Client: The target is an integration host factor-like helix-two turn-helix domain-containing protein from Actinomycetota.

Its sequence: MAVPVLTNEQRIAASAKAVEVRIKRAALRRQLKESQISFNDVLAVAESDDIVSGMRVVTILESLPGIGKVKAATLMETCEIAFSRRMKGLGTTQAQKLRIALNGRAS

The starting nanobody: QLQLVESGGGLVQAGGSMRLSCAASGTISTNSMGWHRQAPGKQRELVAKIILDFTAYDDSVKGRFTISRDNTKNTVYLQMNSLKVEDTAVYYCAAWLPGSDYPDYWGQGTQVTVSS

The two are predicted to dock like this:
Amino acid sequence: MAVPVLTNEQRIAASAKAVEVRIKRAALRRQLKESQISFNDVLAVAESDDIVSGMRVVTILESLPGIGKVKAATLMETCEIAFSRRMKGLGTTQAQKLRIALNGRAS
Amino acid sequence: QLQLVESGGGLVQAGGSMRLSCAASGTISTNSMGWHRQAPGKQRELVAKIILDFTAYDDSVKGRFTISRDNTKNTVYLQMNSLKVEDTAVYYCAAWLPGSDYPDYWGQGTQVTVSS
């Protein structure tokens, strides 16, 4: 009789958590693409939500309307943000630079 | 248009609980609702916000306050537990249009007073 490393309850809980993470992140990306949630909203949610705070900044940018992989990478470089940076690691100054770049130019 | 009506404020002893309600009525759809508060001599500050399926809280209320929404009644609630004297303020319901960074609609406010 094989004895699992984790109990059956532990395995089910871990699988359920992984599914929850994927569903929540997919919903966020869709809502960003559809302009139902803003980048500023994601900044605020990331302060209280571990699933969102663990997402990469570049992934959030790529989810915005009109911003693909090339544009998102350019934003990361222009704002001097490491490509691997997660939302939880985004500094106040870097967040402000992104807000300005995403709002575009007044003139 | 959109009208926001708060209810549920009042006087409560420290350590107690209170539930605020905000009913939204009108023809405009919003994806975000939330609560701000303004204590005497302070600026109005965000307390809690519900954005579609996501929530955000000010650090001072995390673990004590819970925002929720009843979509069938178009109503947002703020459950406030373990209240402190410092939570004394006028609480304002707010709503945002999709993608907006600033509240587009405000309620008139409800007083919450926490006595020691």
């Amino acid at each position: 009789m094989a004895v699992p490393v984790l109990t059956n309850e532990q395995r089910i809980a871990a699988s359920a958590k992984a599914v929850e993470v994927r569903i929540k992140r997919a919903a966020l990306r869709r809502q960003l693409k559809e302009s139902q949630i803003s980048f500023n909203d994601v900044l605020a949610v990331a302060e209280s939500d571990d699933i969102v705070s663990g997402m990469r900044v570049v992934t959030i940018l790529e989810s915005l309307p009109g911003i693909g992989k090339v544009k998102a990478a350019t934003l990361m470089e222009t704002c001097e943000i490491a490509f691997s940076r997660r939302m939880k690691g985004l500094g106040t100054t870097q967040a402000q630079k992104l807000r300005i770049a995403l709002n575009g130019r007044a003139s | 248009q959109l009208q926001l009506v708060e209810s549920g404020g009042g006087l409560v002893q420290a350590g107690g609980s209170m539930r605020l309600s905000c009913a939204a009525s009108g023809t405009i759809s919003t994806n975000s609702m939330g609560w701000h508060r303004q204590a005497p001599g302070k600026q109005r500050e965000l307390v809690a916000k519900i954005i579609l399926d996501f929530t955000a809280y000010d650090d001072s209320v995390k673990g004590r306050f819970t925002i929720s929404r009843d979509n069938t009644k178009n109503t947002v609630y703020l459950q406030m537990n373990s209240l402190k004297v410092e939570d004394t303020a006028v609480y304002y319901c707010a709503a945002w249009l999709p993608g907006s960074d600033y509240p587009d609609y405000w309620g008139q406010g409800t007083q919450v007073t926490v006595s020691s």

Consultant: All structures and binding effects here are computed predictions, presumably reasonable guesses, rather than measurements.

Client: Binder Phe54, in CDR2, rests against target Lys24, Leu28, Val45 and Val52. True or false: p.Phe54Ser would outperform the starting design in predicted binding.

Consultant: False, it is predicted to underperform badly. The mutant has no reliable placement on the target. Small, polar serine probably cannot cover this largely hydrophobic patch between helices.

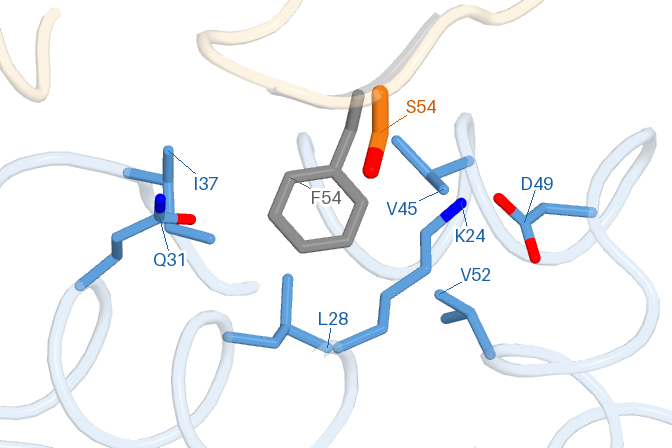
Binder p.Phe54Ser, with the old side chain gray, the new one orange, and target residues including Lys24, Leu28, Val45 and Val52 blue. These views use one predicted model apiece and draw its polar contacts as dashes; the discussion ignores those that don't recur across predictions.

Client: Binder Ala56 touches target Ala44. Sort p.Ala56Gln into one of three bins: stronger binder, weaker binder or no change.

Consultant: A much weaker binder, as modelled. Gln56 still meets target Ala44, but binder Ile51 leaves target Ile37, and binder Tyr57 and Lys62 lose hydrogen bonds to target Ser48 and Glu47. The longer side chain may push the surfaces apart.

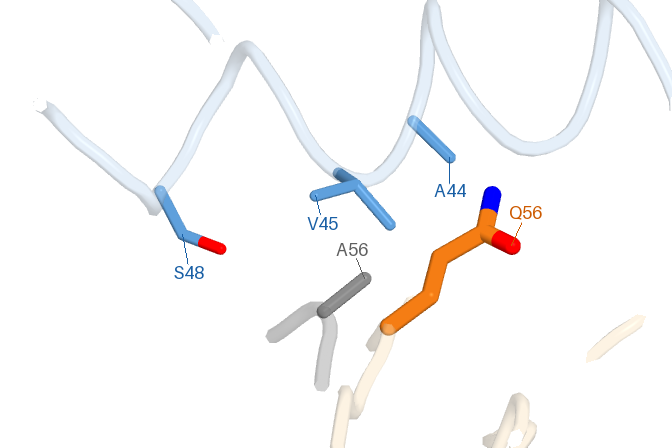
Binder p.Ala56Gln beside target Ala44, Val45 and Ser48.

Client: In CDR1, binder Asn31 hydrogen-bonds to the backbone of target Gln36. Does p.Asn31Pro weaken the interaction?

Consultant: No, the predicted interaction is essentially unaffected. Proline only grazes Gln36, but binder Gly99 gains a backbone hydrogen bond to that residue, which may compensate. Asn31 stays.

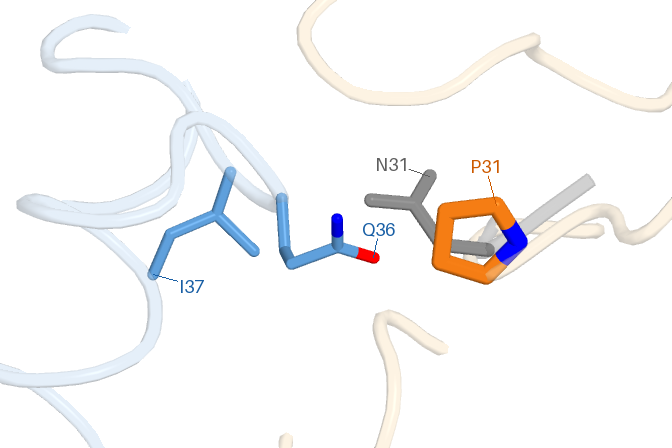
Binder p.Asn31Pro near target Gln36 and Ile37.

Client: Binder Phe54 covers the hydrophobic patch, and Ala56 meets target Ala44. Assume p.Phe54Asn + p.Ala56Val is introduced. Is binding predicted to drop?

Consultant: Yes, it is predicted to drop. Asn54 hydrogen-bonds to target Lys24 and touches Val45, but gives up Leu28 and Val52. Val56 touches target Ala44 and Val45, while binder Tyr57 and Lys62 lose their hydrogen bonds. Lost ring packing and crowding could both contribute.

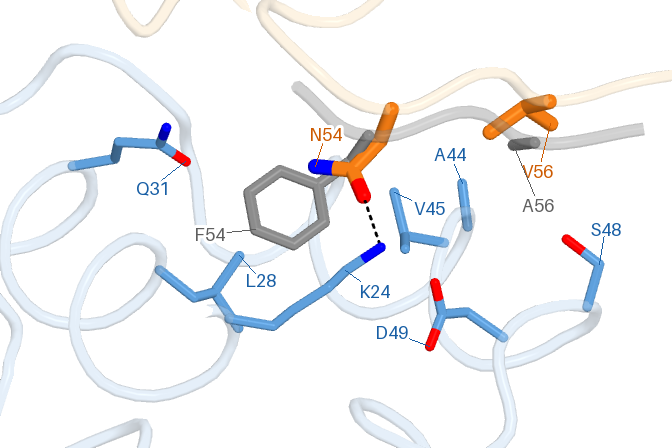
Binder p.Phe54Asn + p.Ala56Val with target Lys24, Leu28, Ala44 and Val45.

Client: With p.Phe54Pro, proline replaces the binder's ring against target Leu28 and its neighbours. Pick the word for this mutant's binding: stronger or weaker?

Consultant: Weaker, by a large predicted margin. No dependable bound arrangement emerges. Proline lacks the aromatic ring's reach and may also distort the loop.

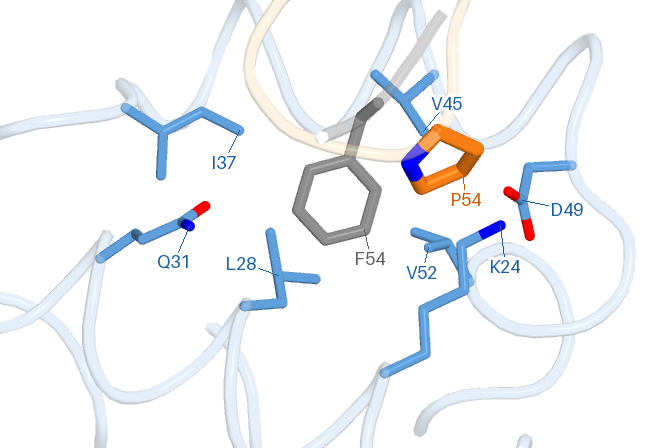
Binder p.Phe54Pro laid onto the earlier design's pose, among target Lys24, Leu28, Val45 and Val52.

Client: Binder Leu52 lies against target Gln31 and Gln36. If p.Leu52Tyr were the only difference, would binding remain the same?

Consultant: Yes, it is expected to remain about the same. Tyrosine keeps both contacts and adds a hydrogen bond to Gln36, while binder Asn31 loses its own, perhaps an even trade. Leu52 is retained.

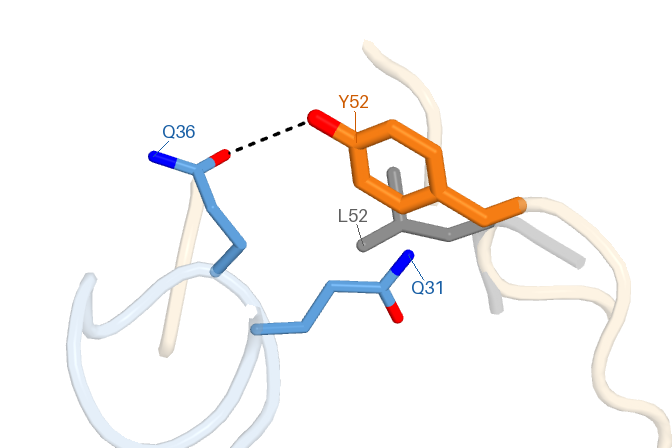
Binder p.Leu52Tyr with target Gln31 and Gln36.

Client: Binder Asp53 hardly reaches target Gln31, and Phe54 occupies the hydrophobic patch. True or false: p.Asp53Glu + p.Phe54Trp would outperform the starting design.

Consultant: True, it is predicted to bind better, and becomes the best design so far. Both new residues hydrogen-bond to target Gln31, and Trp54 keeps the old ring's contacts while adding target Asp49. Binder Leu52 picks up target Ile37, and binder Gly99 replaces Asn31 in bonding to target Gln36. Longer reach and a broader ring plausibly help, though their contributions cannot be separated.

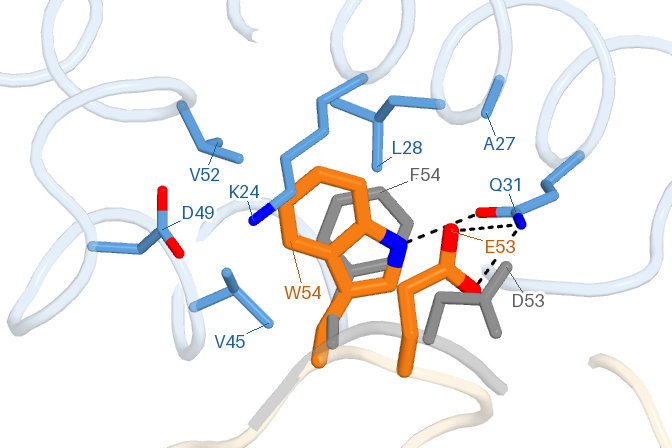
Binder p.Asp53Glu + p.Phe54Trp with target Lys24, Leu28, Gln31, Val45 and Asp49.

Client: Binder Leu52 now touches target Gln31 and Ile37, while Asp101 in CDR3 hydrogen-bonds to target Ser38 and Asn40. Where does p.Leu52Asn + p.Asp101Ser belong: stronger, weaker or no change?

Consultant: No appreciable change is predicted, so neither is kept. Ser101 has no lasting contact, but Asn52 hydrogen-bonds to target Gln31 and Gln36, and binder Lys62 gains a salt bridge to target Glu47. Gains may offset losses.

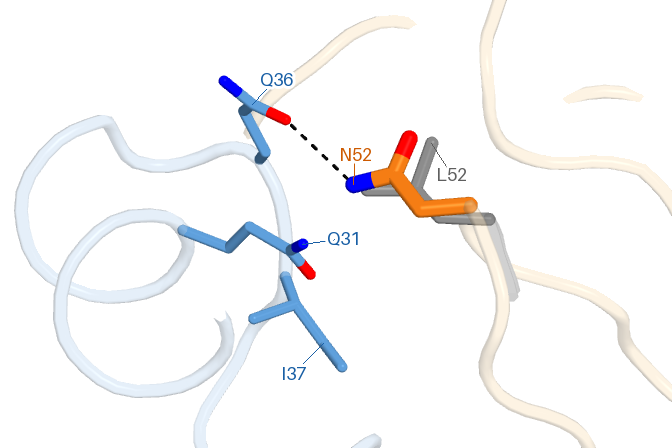
Binder p.Leu52Asn near target Gln31, Gln36 and Ile37.

Client: Binder Gly99 bonds backbone to backbone with target Gln36, and Asp101 holds target Ser38 and Asn40. Does p.Gly99Tyr + p.Asp101Gly weaken the interaction?

Consultant: Yes, it weakens the modelled interaction. Tyr99 instead leans on target Ser35 and hydrogen-bonds to it, while Gly101 makes no stable contact. The new bond apparently cannot replace those lost.

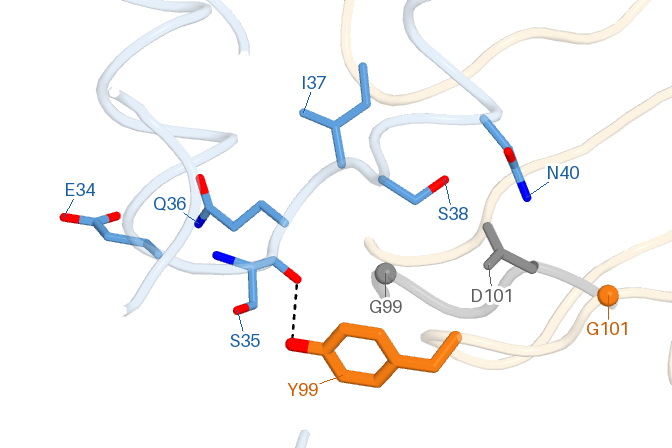
Binder p.Gly99Tyr + p.Asp101Gly with target Ser35, Gln36, Ser38 and Asn40.

Client: Binder Glu53 bonds to target Gln31, and Asp101 to target Ser38 and Asn40. Assuming p.Glu53Asn + p.Asp101Asn, is binding predicted to drop?

Consultant: Yes, a drop is predicted. Asn53 preserves the Gln31 bond, but Asn101 only brushes its partners, and binder Gly99 loses its backbone bond. Looser CDR3 contact may matter, though the Ser101 mutant tolerates similar losses, and both acidic charges disappear here.

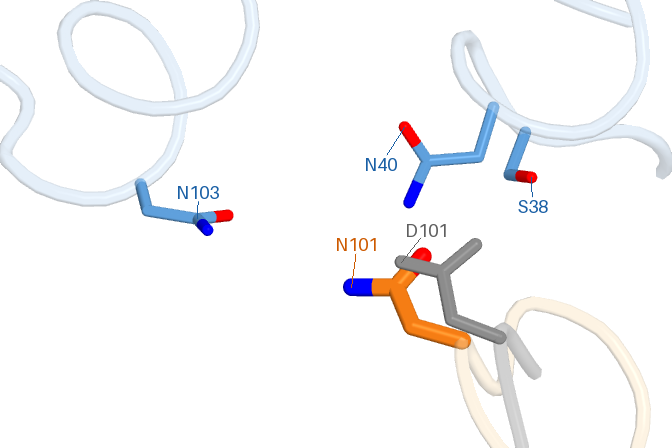
Binder p.Asp101Asn near target Ser38, Asn40 and Asn103.

Client: Binder Trp96, in CDR3, has no persistent target contact. Which word suits binding with p.Trp96Tyr: stronger or weaker?

Consultant: Stronger, the prediction says, so Tyr96 joins the best design so far. It makes no persistent contact either, and binder Asp101 now sits near the like-charged target Asp41. The contacts do not explain the gain.

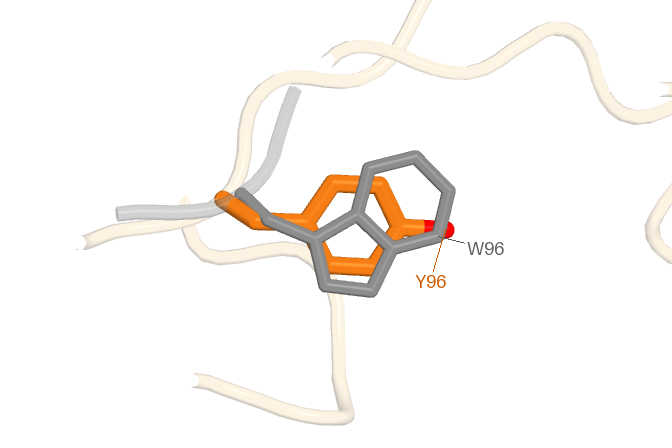
Binder p.Trp96Tyr, with no target residue close enough to draw.

Client: Binder Glu53 bonds to target Gln31, and Ala56 now nestles against target Ala44 and Val45. If p.Glu53Ile + p.Ala56Ser were the only difference, would binding remain the same?

Consultant: No, it is predicted to decrease sharply. Ile53 cannot make the side-chain hydrogen bond, and Ser56 keeps only Ala44. Binder Leu52 also leaves target Gln36, and binder Lys62 loses its bond to target Glu47's backbone. Either substitution could be responsible.

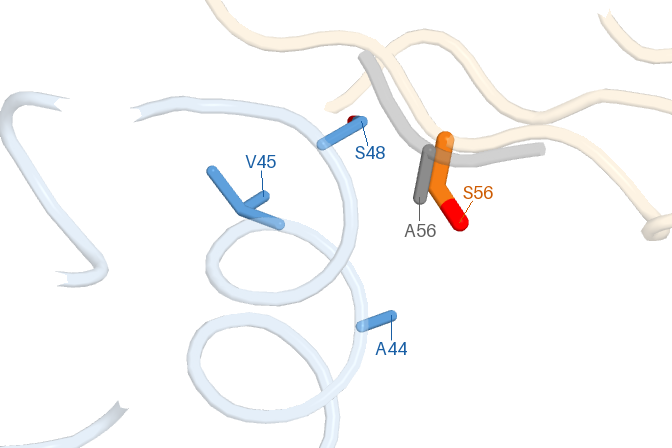
Binder p.Ala56Ser beside target Ala44, Val45 and Ser48.

Client: Binder Thr30, in CDR1, has no regular partner on the target. True or false: p.Thr30Asp would outperform the best design so far.

Consultant: False, the two are predicted to roughly tie. Asp30 finds no partner either, so its charge probably faces solvent. Thr30 stays.

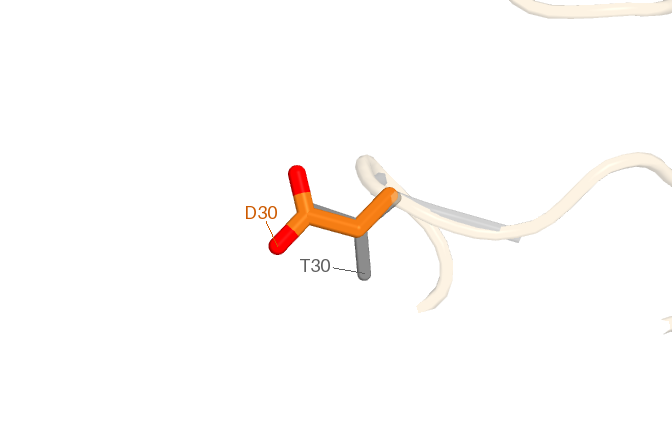
Binder p.Thr30Asp, with no target residue near enough to show.

Client: Binder Trp54 covers target Lys24, Leu28, Val45, Asp49 and Val52 and bonds to Gln31. Which bin takes p.Trp54Lys: stronger, weaker or no change?

Consultant: Far weaker in the prediction, with no trustworthy binding position. A flexible, charged chain is presumably a poor replacement for a broad ring on this patch.

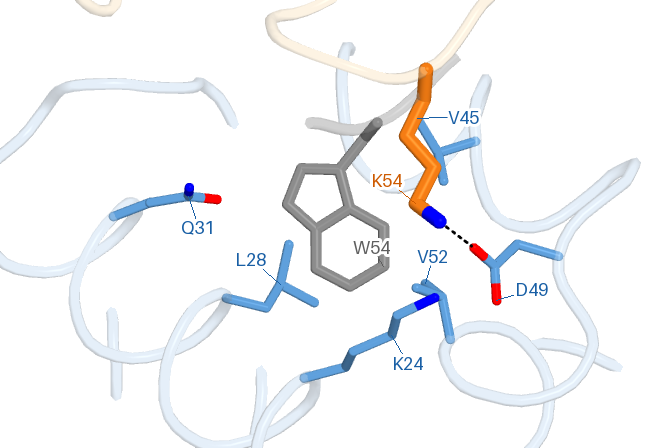
Binder p.Trp54Lys among target Lys24, Leu28, Val45, Asp49 and Val52.

Client: Binder Thr55 just skims target Val45 and Ser48. Does p.Thr55Met weaken the interaction?

Consultant: No, the predicted interaction tightens, and Met55 is carried forward. It still only skims those residues, but binder Lys49 now presses against target Asp41, and binder Trp54 takes over target Ile37 from Leu52. Binder Asn31 regains the bond to target Gln36 as Gly99 loses it. The benefit may be indirect, through a resettling of CDR2.

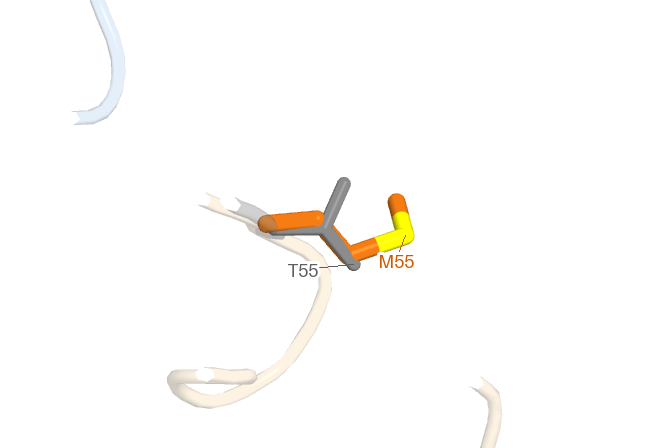
Binder p.Thr55Met, with no target residue within drawing range.

Client: Binder Glu53 bonds to target Gln31, while Met55 lightly touches target Val45 and Ser48. Assume p.Glu53Leu + p.Met55Thr is introduced. Is binding predicted to drop?

Consultant: Yes, it is predicted to drop steeply. Leu53 merely grazes target Ala27 and Gln31, and the contacts gained with Met55 disappear. Losing the hydrogen bond probably compounds the cost of restoring threonine.

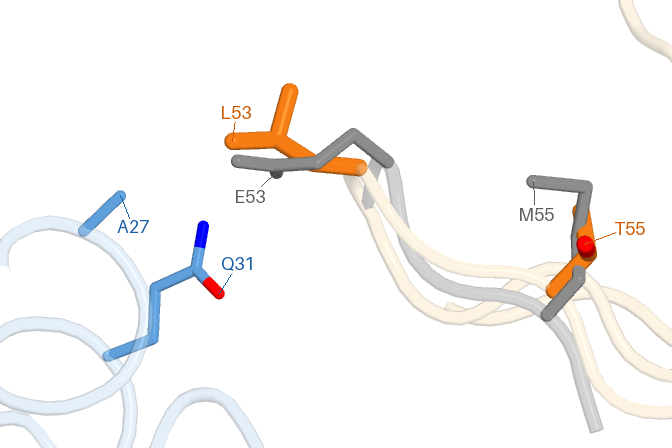
Binder p.Glu53Leu + p.Met55Thr with target Ala27 and Gln31.

Client: Binder Asn31 bonds to target Gln36's backbone, and Ile51 sits against target Ile37 and Asp41. Pick the word for p.Asn31Leu + p.Ile51Arg: stronger or weaker?

Consultant: Much weaker, as computed. Leu31 loses contact, while Arg51 keeps isoleucine's partners and bonds to the Gln36 backbone. Binder Lys49 loses its packing against target Asp41, and binder Lys62 its salt bridge to target Glu47, despite new hydrogen bonds elsewhere. Since position 31 tolerates proline in the starting design, the bulky, charged arginine is the likelier cause, though it is not isolated.

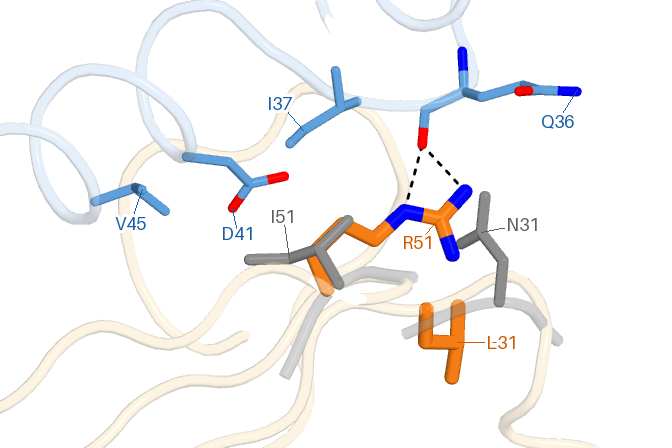
Binder p.Asn31Leu + p.Ile51Arg with target Gln36, Ile37, Asp41 and Val45.

Client: Binder Ile51 contacts target Ile37 and Asp41, and Ala56 contacts target Ala44 and Val45. With only p.Ile51Leu + p.Ala56Pro changed, would binding remain the same?

Consultant: No, a large decrease is expected, and the mutant has no convincing docked position. Proline may disrupt the backbone, or leucine's different branching may fit poorly.

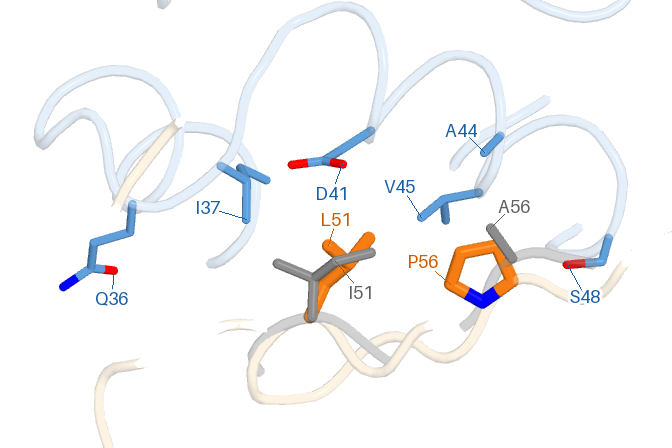
Binder p.Ile51Leu + p.Ala56Pro with target Ile37, Asp41, Ala44 and Val45.

Client: Binder Lys49 lies against target Asp41 and forms a salt bridge with it. True or false: p.Lys49Tyr would outperform the best design so far.

Consultant: False, it is predicted to fall far short. Tyr49 hydrogen-bonds to Asp41 and touches target Ala44, but the salt bridge is gone, and binder Ala56 loses target Ala44 and Val45. Besides lacking the charge, the ring probably displaces that alanine.

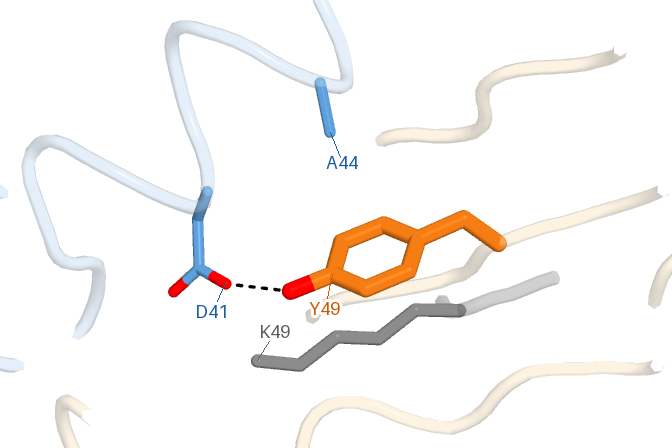
Binder p.Lys49Tyr beside target Asp41 and Ala44.

Client: Which design ranks best overall?

Consultant: The one carrying p.Asp53Glu + p.Phe54Trp + p.Thr55Met + p.Trp96Tyr. It is predicted to bind far better than the start, with a confidently modelled interface.

Its sequence: QLQLVESGGGLVQAGGSMRLSCAASGTISTNSMGWHRQAPGKQRELVAKIILEWMAYDDSVKGRFTISRDNTKNTVYLQMNSLKVEDTAVYYCAAYLPGSDYPDYWGQGTQVTVSS

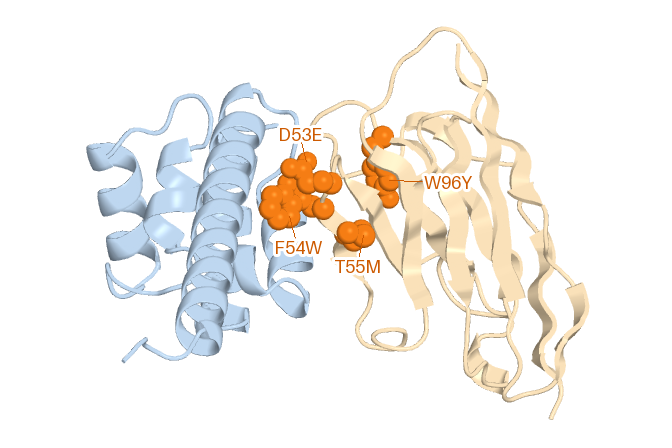
The whole final complex, with the target pale blue, the binder pale orange and side chains that differ from the start as orange spheres.

Client: What does this target want from a binder?

Consultant: The predictions favor an interface led by CDR2. Binder position 54 wants a large aromatic over target Lys24, Leu28, Val45 and Val52, with tryptophan and neighbouring Glu53 both bonding to target Gln31. Binder Lys49 supplies a positive charge for target Asp41, Ile51 a hydrophobic surface for target Ile37, and Ala56 a small side chain against target Ala44 and Val45. Met55 and Tyr96 are favored with little or no direct contact. Binder Asp101 adds hydrogen bonds to target Ser38 and Asn40, though their loss can apparently be offset, and positions 30, 31 and 52 tolerate some change.

The predictions disfavor small, charged or proline residues at 54, tyrosine at 49 and glutamine at 56. On the less certain evidence of paired substitutions, they also discourage hydrophobic residues at 53 and other replacements of Ile51 or Ala56.